The target was a helix-turn-helix motif-containing protein from Leuconostoc.

Target sequence: MEIVNRVQHYRKQANLTQEKLAQLAHVSRKTINSLEHGHYTPSLLLALQISKILNLDINVIFSIKE

Starting antibody Fv, numbered sequentially along each chain: VH: QVQLVQSGAEVKKPGASVKVSCKAFGYILTDYAMHWVRQAPGQGLEWVGWINPYFGVTRYAQKFQGRVTMTRDTSISTAYMELSRLRSDDTAVYYCARMPYETLPGLDSWGQGTMVTVSS VL: DIQMTQSPSSVSASVGDRVTIACQASQYISIYVNWYQQRPGKAPQLLIYKASTLQSGVPSRFSGSGSGTDFTLTINSLQPEDFATYYCQQSYELLLTFGGGTKLEIK

Folding the sequences together gives this model.
Amino acid sequence: MEIVNRVQHYRKQANLTQEKLAQLAHVSRKTINSLEHGHYTPSLLLALQISKILNLDINVIFSIKE
Amino acid sequence: QVQLVQSGAEVKKPGASVKVSCKAFGYILTDYAMHWVRQAPGQGLEWVGWINPYFGVTRYAQKFQGRVTMTRDTSISTAYMELSRLRSDDTAVYYCARMPYETLPGLDSWGQGTMVTVSS
Amino acid sequence: DIQMTQSPSSVSASVGDRVTIACQASQYISIYVNWYQQRPGKAPQLLIYKASTLQSGVPSRFSGSGSGTDFTLTINSLQPEDFATYYCQQSYELLLTFGGGTKLEIK
Repeated sequence: MEIVNRVQHYRKQANLTQEKLAQLAHVSRKTINSLEHGHYTPSLLLALQISKILNLDINVIFSIKE
Repeated sequence: QVQLVQSGAEVKKPGASVKVSCKAFGYILTDYAMHWVRQAPGQGLEWVGWINPYFGVTRYAQKFQGRVTMTRDTSISTAYMELSRLRSDDTAVYYCARMPYETLPGLDSWGQGTMVTVSS
Repeated sequence: DIQMTQSPSSVSASVGDRVTIACQASQYISIYVNWYQQRPGKAPQLLIYKASTLQSGVPSRFSGSGSGTDFTLTINSLQPEDFATYYCQQSYELLLTFGGGTKLEIK
């Protein structure tokens, strides 16, 4: 069971760089990059922050893959 | 009680700009996304764009890119939409409407609308 | 952009009738459709979000259904205050889009 996310898709729609999204979410750019490439499972806090930044329901951005 | 109160009607000439304000009552402006939606006379709803008032992040519909700017002043709980280089087909009622960030996707409170008339 | 196609564009009905309004998305949007009511001269009001969940204060005669691309709004036992224009709207992408609207008129 793992988390699948559409963070890159929606970040690009918002015209945000990885660096800018990282600044807004108080994480490193490497963290955002790892998240977008599926190498990082975000904390609940980071997932909620990204949802708030992007103005989207958390379940639009993140889902569970079996 | 949640309420969004917009500035009054505007009459403008082609080429001018208009800035519509939307003051939030009964909630903290930065807790919700603010969207702007317009409606030309006798027509349907058309999304203009949104601002995240907490972060200042904005996104606009393609047809308005380069002509619209959305801002806010959190100290007076007010969001703004400015549309420049006006033309006659910008004549519409402009609404502000809020949306929850992360729980319930919907424009759950709307301003009363601001009529903007563009005539030569 | 996701296109939202509403049908019919208008419908005539009597008080007490059951009316169904359809909305079709141009691509998959899961359950992320909202429905709004707009009475003449008024701002729109949220009726239903996430396809089927009634907004607080909305009468139970309103219901929504669907997922994927095909969605419906149903009004059971029409009341005089229900004669208005209804819009669907997707929130699956950041760039929101509305259906063209359905005007519900008294017969």

All structures and outcomes were computational predictions, and none was tested experimentally.

## Mutant 1: VH N52Y, VL L94M

Combining VH N52Y in CDR-H2 with VL L94M in CDR-L3 gave a poorer predicted binder than the starting design, which remained the parent. VH N52 had hydrogen-bonded to the backbone of target K52, while VL L94 had rested against target Y10, Q13, A14 and L56. The mutant could not be placed reliably on the target, so its contacts were unknown and neither swap could be singled out.

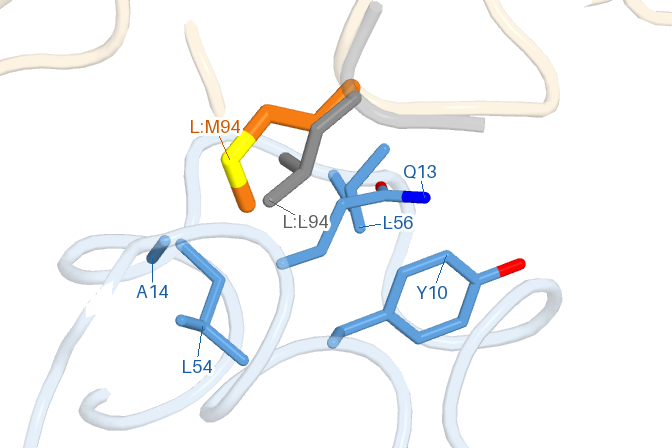
VL L94M beside target Y10, Q13, A14, L54 and L56, with the old side chain gray, the new one orange and target residues blue. The close-ups each come from a single predicted structure, whose polar contacts are dashed; some don't hold up in repeat predictions, and the text doesn't count them.

## Mutant 2: VH F55Y, VL L94I

With VH F55Y in CDR-H2 and VL L94I, the design was expected to be a stronger binder and became the parent. VH Y55 kept the phenylalanine's contacts with target L24, K52 and I53. VL I94 retained those of the leucine and also reached target L54, as did VH W50, while VL E93 settled against target Q13. Isoleucine's branching may have fitted this partly hydrophobic patch better, although the swaps were not tested separately.

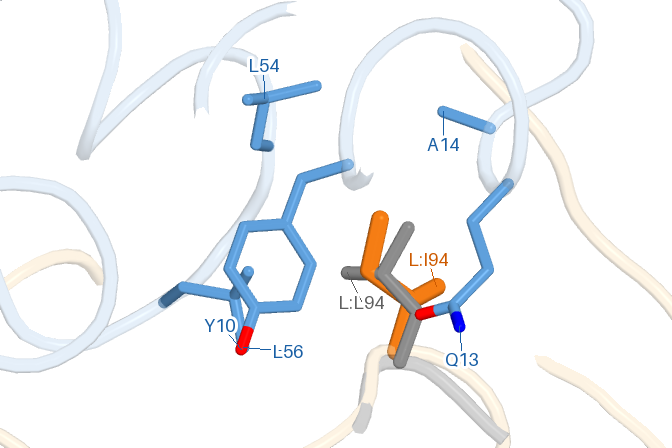
VL L94I with target Y10, Q13, A14, L54 and L56.

## Mutant 3: VH Y101E

The CDR-H3 swap VH Y101E left predicted binding about the same and was not kept. The tyrosine had lain against target K52, and the glutamate met both K52 and N55. VH N52 gained a hydrogen bond to the backbone of target I53, but VH H35 lost one to target N55, and VH Y54 and R59 parted from target K52 and A14, respectively. These gains and losses plausibly cancelled.

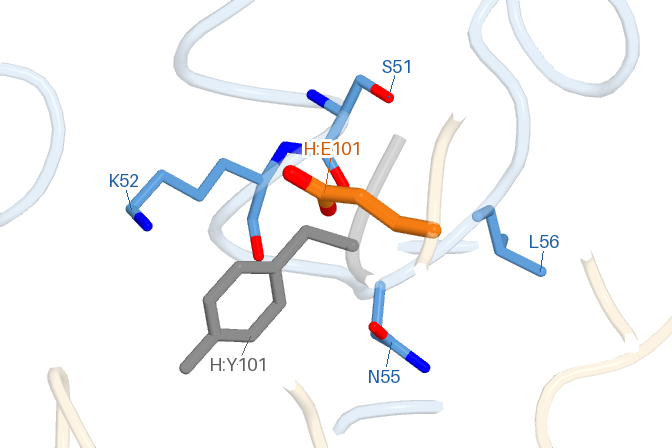
VH Y101E with target S51, K52, N55 and L56.

## Mutant 4: VL E93W

VL E93W in CDR-L3 made the design less likely to bind, by the model, and was dropped. The glutamate had formed hydrogen bonds with target H9 and Q13. Tryptophan still leaned on Q13 but made neither bond, suggesting that this polar face of the target helix rewarded a hydrogen-bond acceptor more than a large ring.

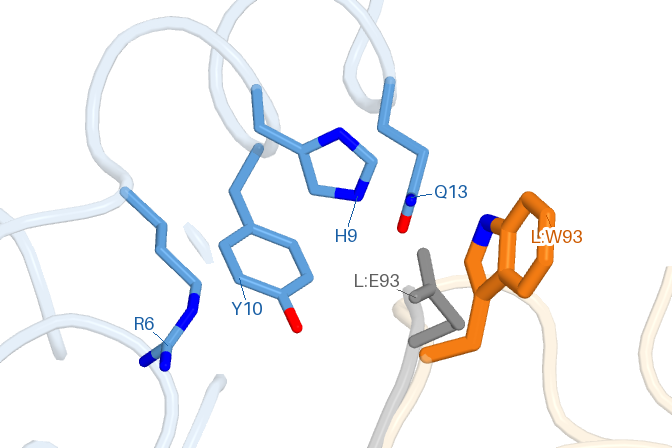
VL E93W with target R6, H9, Y10 and Q13.

## Mutant 5: VH W50S, VL Y92M

The mutant carrying VH W50S in CDR-H2 and VL Y92M in CDR-L3 was expected to be a weaker binder, so the parent stood. VH W50 had covered target L54 and N55, whereas serine made no lasting contact. VL M92 preserved a backbone hydrogen bond to target Y10 but lacked the tyrosine's hydrogen bond to target R6 and its packing against R6 and V60. VH R59 also left target N15. Losing either aromatic side chain could have accounted for the decline.

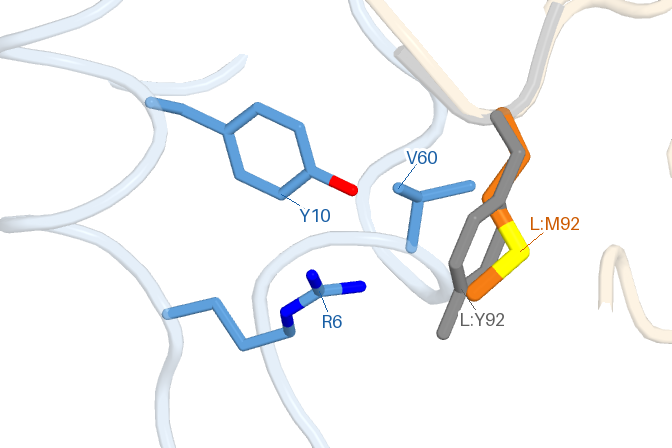
VL Y92M with target R6, Y10 and V60.

## Mutant 6: VL K50R, VL E93I

Together, VL K50R in CDR-L2 and VL E93I produced a far poorer predicted binder, and neither was retained. In the parent, VL K50 formed a salt bridge with target D57, and VL E93 bonded to target H9 and Q13. The model found no dependable arrangement for the mutant complex. An isoleucine side chain cannot form those hydrogen bonds, but the bulkier arginine may also have contributed despite preserving the charge.

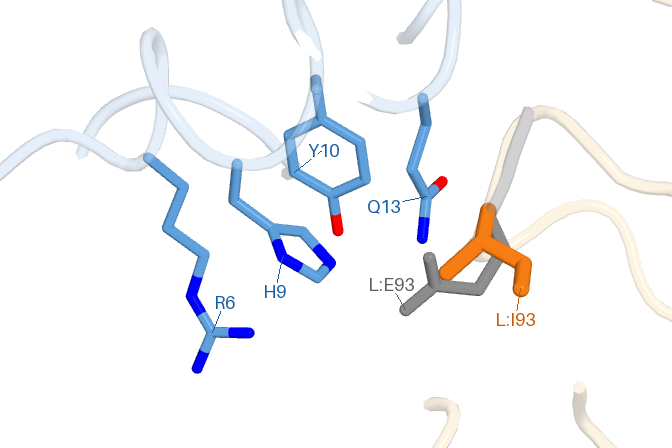
VL E93I with target R6, H9, Y10 and Q13.

## Mutant 7: VH A33G

After the CDR-H1 swap VH A33G, the design was far more likely to bind, by the model, and replaced the parent. Alanine had pressed against target N55, which glycine only grazed. Other residues gained hydrogen bonds: VH W50 and the backbone of VH P100 to target N55, and VH N52 to the backbone of target I53. Removing the methyl group probably gave target N55 room to settle among polar partners.

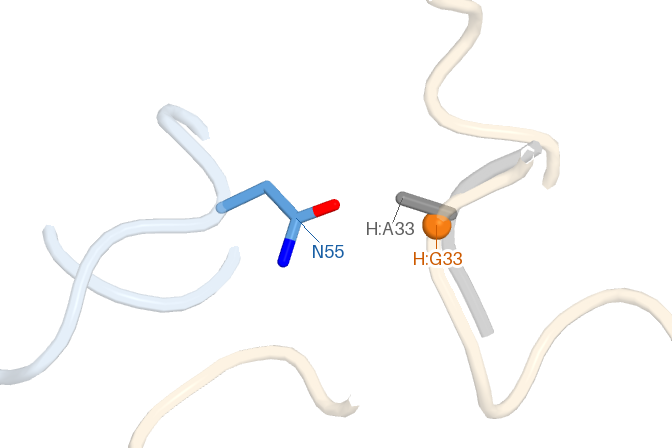
VH A33G with target N55.

## Mutant 8: VH E102G

VH E102G in CDR-H3 yielded a poorer predicted binder than the new parent and was set aside. The glutamate had lain along target L48, S51 and K52, with its main chain hydrogen-bonded to that of target I58. Glycine lost these interactions and merely brushed the surface. The missing side chain, perhaps with added loop flexibility, was the likely cause.

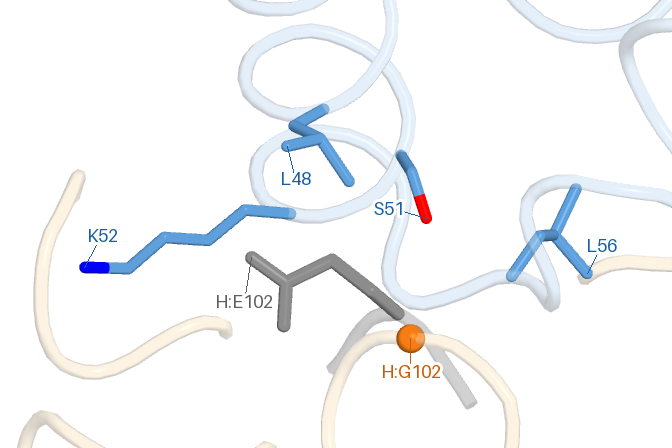
VH E102G with target L48, S51, K52 and L56.

## Mutant 9: VL Y92R

The single swap VL Y92R was expected to give a weaker binder and was not adopted. Arginine maintained the backbone bond to target Y10 and the contact with target V60. However, where tyrosine had packed against target R6 and hydrogen-bonded to it, two positive charges now sat close together. Repulsion probably added to the cost of the lost interactions.

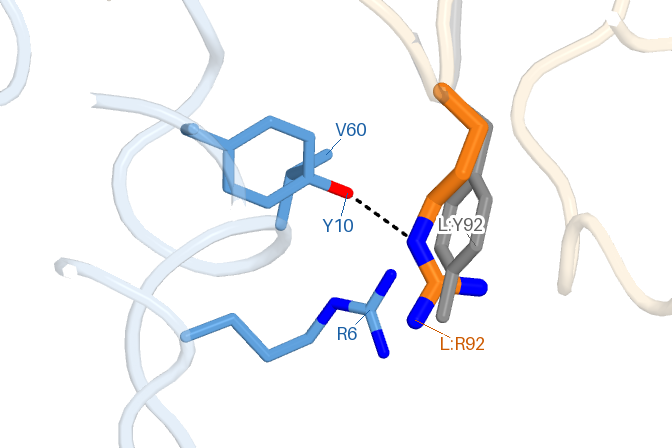
VL Y92R with target R6, Y10 and V60.

## Mutant 10: VH Y101D, VH L104Y

Two CDR-H3 swaps, VH Y101D and VH L104Y, left the design far less likely to bind, by the model, and both were discarded. VH Y101 had contacted target K52 and N55 and made backbone hydrogen bonds with target N55 and L56, while VH L104 had only skimmed target D57. Neither replacement engaged the target consistently, and VH Y54, R59 and P100 lost contacts too. Since glutamate at VH 101 had been tolerated in an earlier parent, a disturbed loop seemed a likelier explanation than negative charge alone.

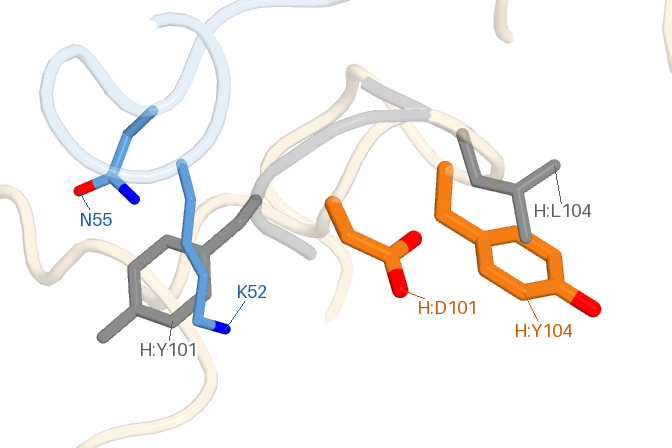
VH Y101D and VH L104Y with target K52 and N55.

## Mutant 11: VH N52S, VL Y92H

Pairing VH N52S with VL Y92H resulted in a poorer predicted binder, leaving the parent unchanged. Serine, perhaps too short, lost the asparagine's hydrogen bonds to the backbone of target K52 and I53. Histidine kept the backbone bond to target Y10 but gave up target R6 and V60. Among other losses, VH E102 no longer bonded to target I58. The share of each swap remained unresolved.

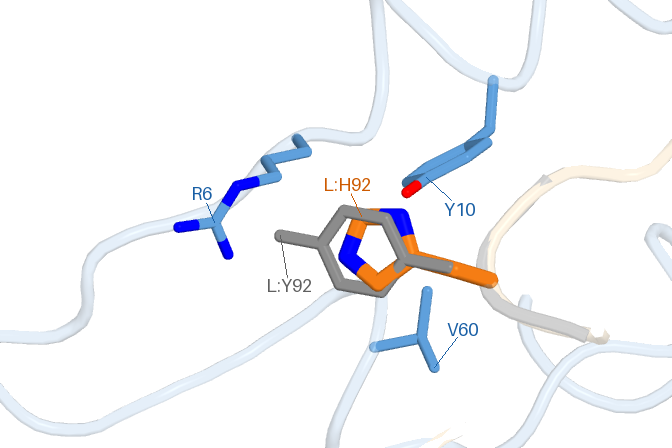
VL Y92H with target R6, Y10 and V60.

## Mutant 12: VH Y55W, VL E93F

With VH Y55W and VL E93F, the design was expected to be a much weaker binder and was not taken forward. VH Y55 had sat against target L24, K52 and I53, and VL E93 had bonded to target H9 and Q13. The mutant's placement was too uncertain to assign contacts. The result agreed with the other nonpolar replacements of VL E93, although crowding by the tryptophan could not be excluded.

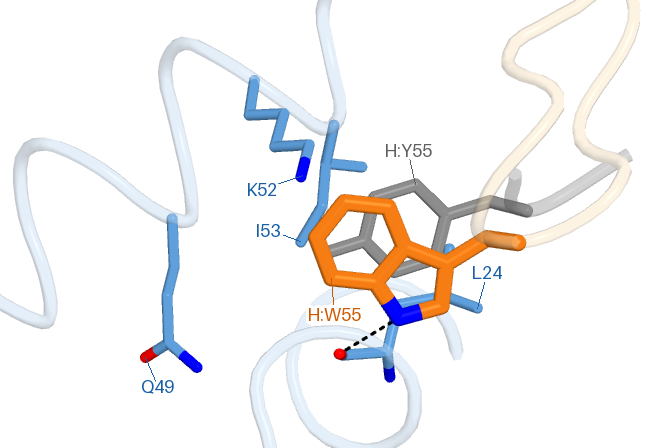
VH Y55W with target L24, Q49, K52 and I53.

## Mutant 13: VH E102F

VH E102F gave a better predicted binder, which became the parent. Phenylalanine no longer touched target S51, but it preserved the packing against target L48 and K52 and the main-chain bond to target I58. Its ring may have matched the leucine and the lysine's aliphatic stem better than glutamate did. Read alongside VH E102G, this suggested that the position needed packing surface more than charge.

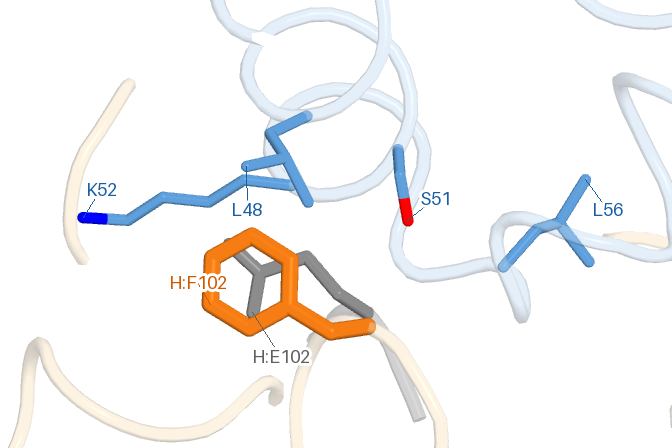
VH E102F with target L48, S51, K52 and L56.

## Mutant 14: VH L104K, VL Y32F

Adding VH L104K and the CDR-L1 swap VL Y32F made binding more likely, by the model, and both were carried forward. VL F32 gave up the tyrosine's hydrogen bond to target D57, stayed against target D57 and V60, and reached target N59. VH P105 also came to rest on D57. Like the leucine before it, VH K104 scarcely met this target aspartate, though its charge might have attracted it from a distance. Neither swap could be credited alone.

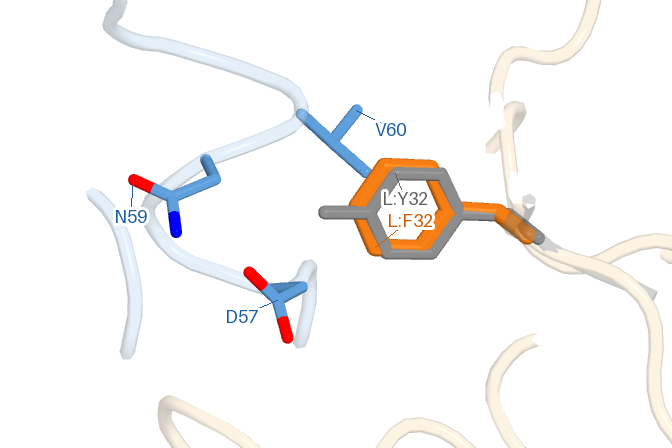
VL Y32F with target D57, N59 and V60.

## Mutant 15: VL S91Y

The CDR-L3 mutant VL S91Y was a far poorer predicted binder and did not replace the parent. Serine had made glancing contact with target L56 and V60, whereas tyrosine packed against V60. VH H35 and Y101 gained hydrogen bonds, but VH W50 lost its bond to target N55, VH N52 its bond to target I53, and VH V57 its contact with target L16. The large ring may have shifted the target away from CDR-H2.

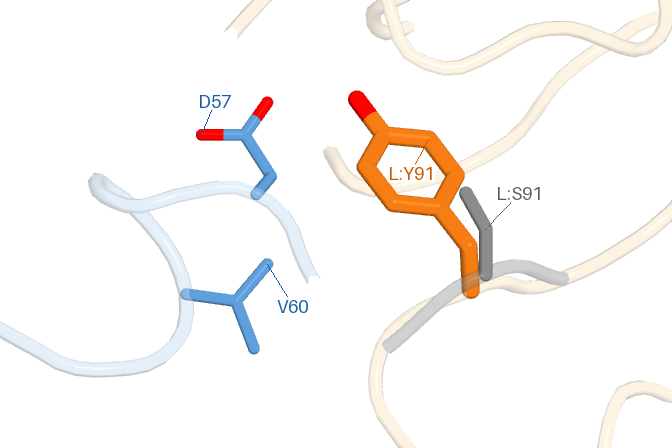
VL S91Y with target D57 and V60.

## The final design

The best design was mutant 14, which carried VH A33G, F55Y, E102F and L104K with VL Y32F and L94I. It was expected to be a far stronger binder than the starting Fv, and its interface was modelled with confidence.

Final sequence: VH: QVQLVQSGAEVKKPGASVKVSCKAFGYILTDYGMHWVRQAPGQGLEWVGWINPYYGVTRYAQKFQGRVTMTRDTSISTAYMELSRLRSDDTAVYYCARMPYFTKPGLDSWGQGTMVTVSS VL: DIQMTQSPSSVSASVGDRVTIACQASQYISIFVNWYQQRPGKAPQLLIYKASTLQSGVPSRFSGSGSGTDFTLTINSLQPEDFATYYCQQSYEILLTFGGGTKLEIK

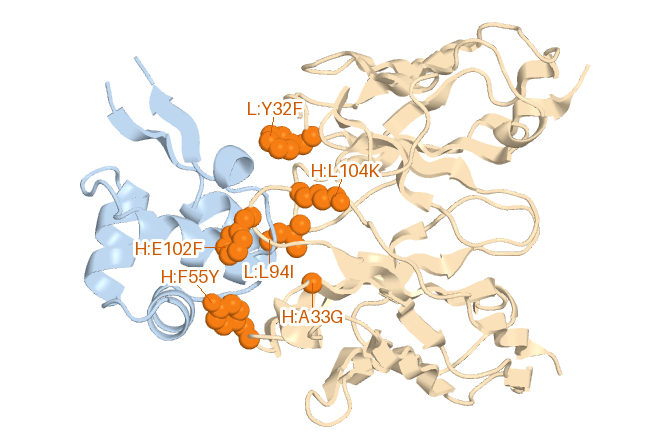
The whole final complex, with the target pale blue, the binder pale orange and side chains that differ from the start as orange spheres.

The predictions favored aromatic and aliphatic packing at several sites: VH W50 on target L54 and N55, VH Y55 on target L24, K52 and I53, VH F102 on target L48 and K52, VL F32 on target D57, N59 and V60, and VL I94 on target A14, L54 and L56. The preferred polar partners were VL Y92 for target R6, VL E93 for target H9 and Q13, VL K50 for target D57, and VH N52 for the backbone of target K52 and I53. Several of these preferences rested only on paired swaps.

Small residues were favored at VH 33 and VL 91, apparently because they let other residues close in on the target. By the model, the changes to avoid were bulk at VL 91, positive charge at VL 92, nonpolar side chains at VL 93 and glycine at VH 102.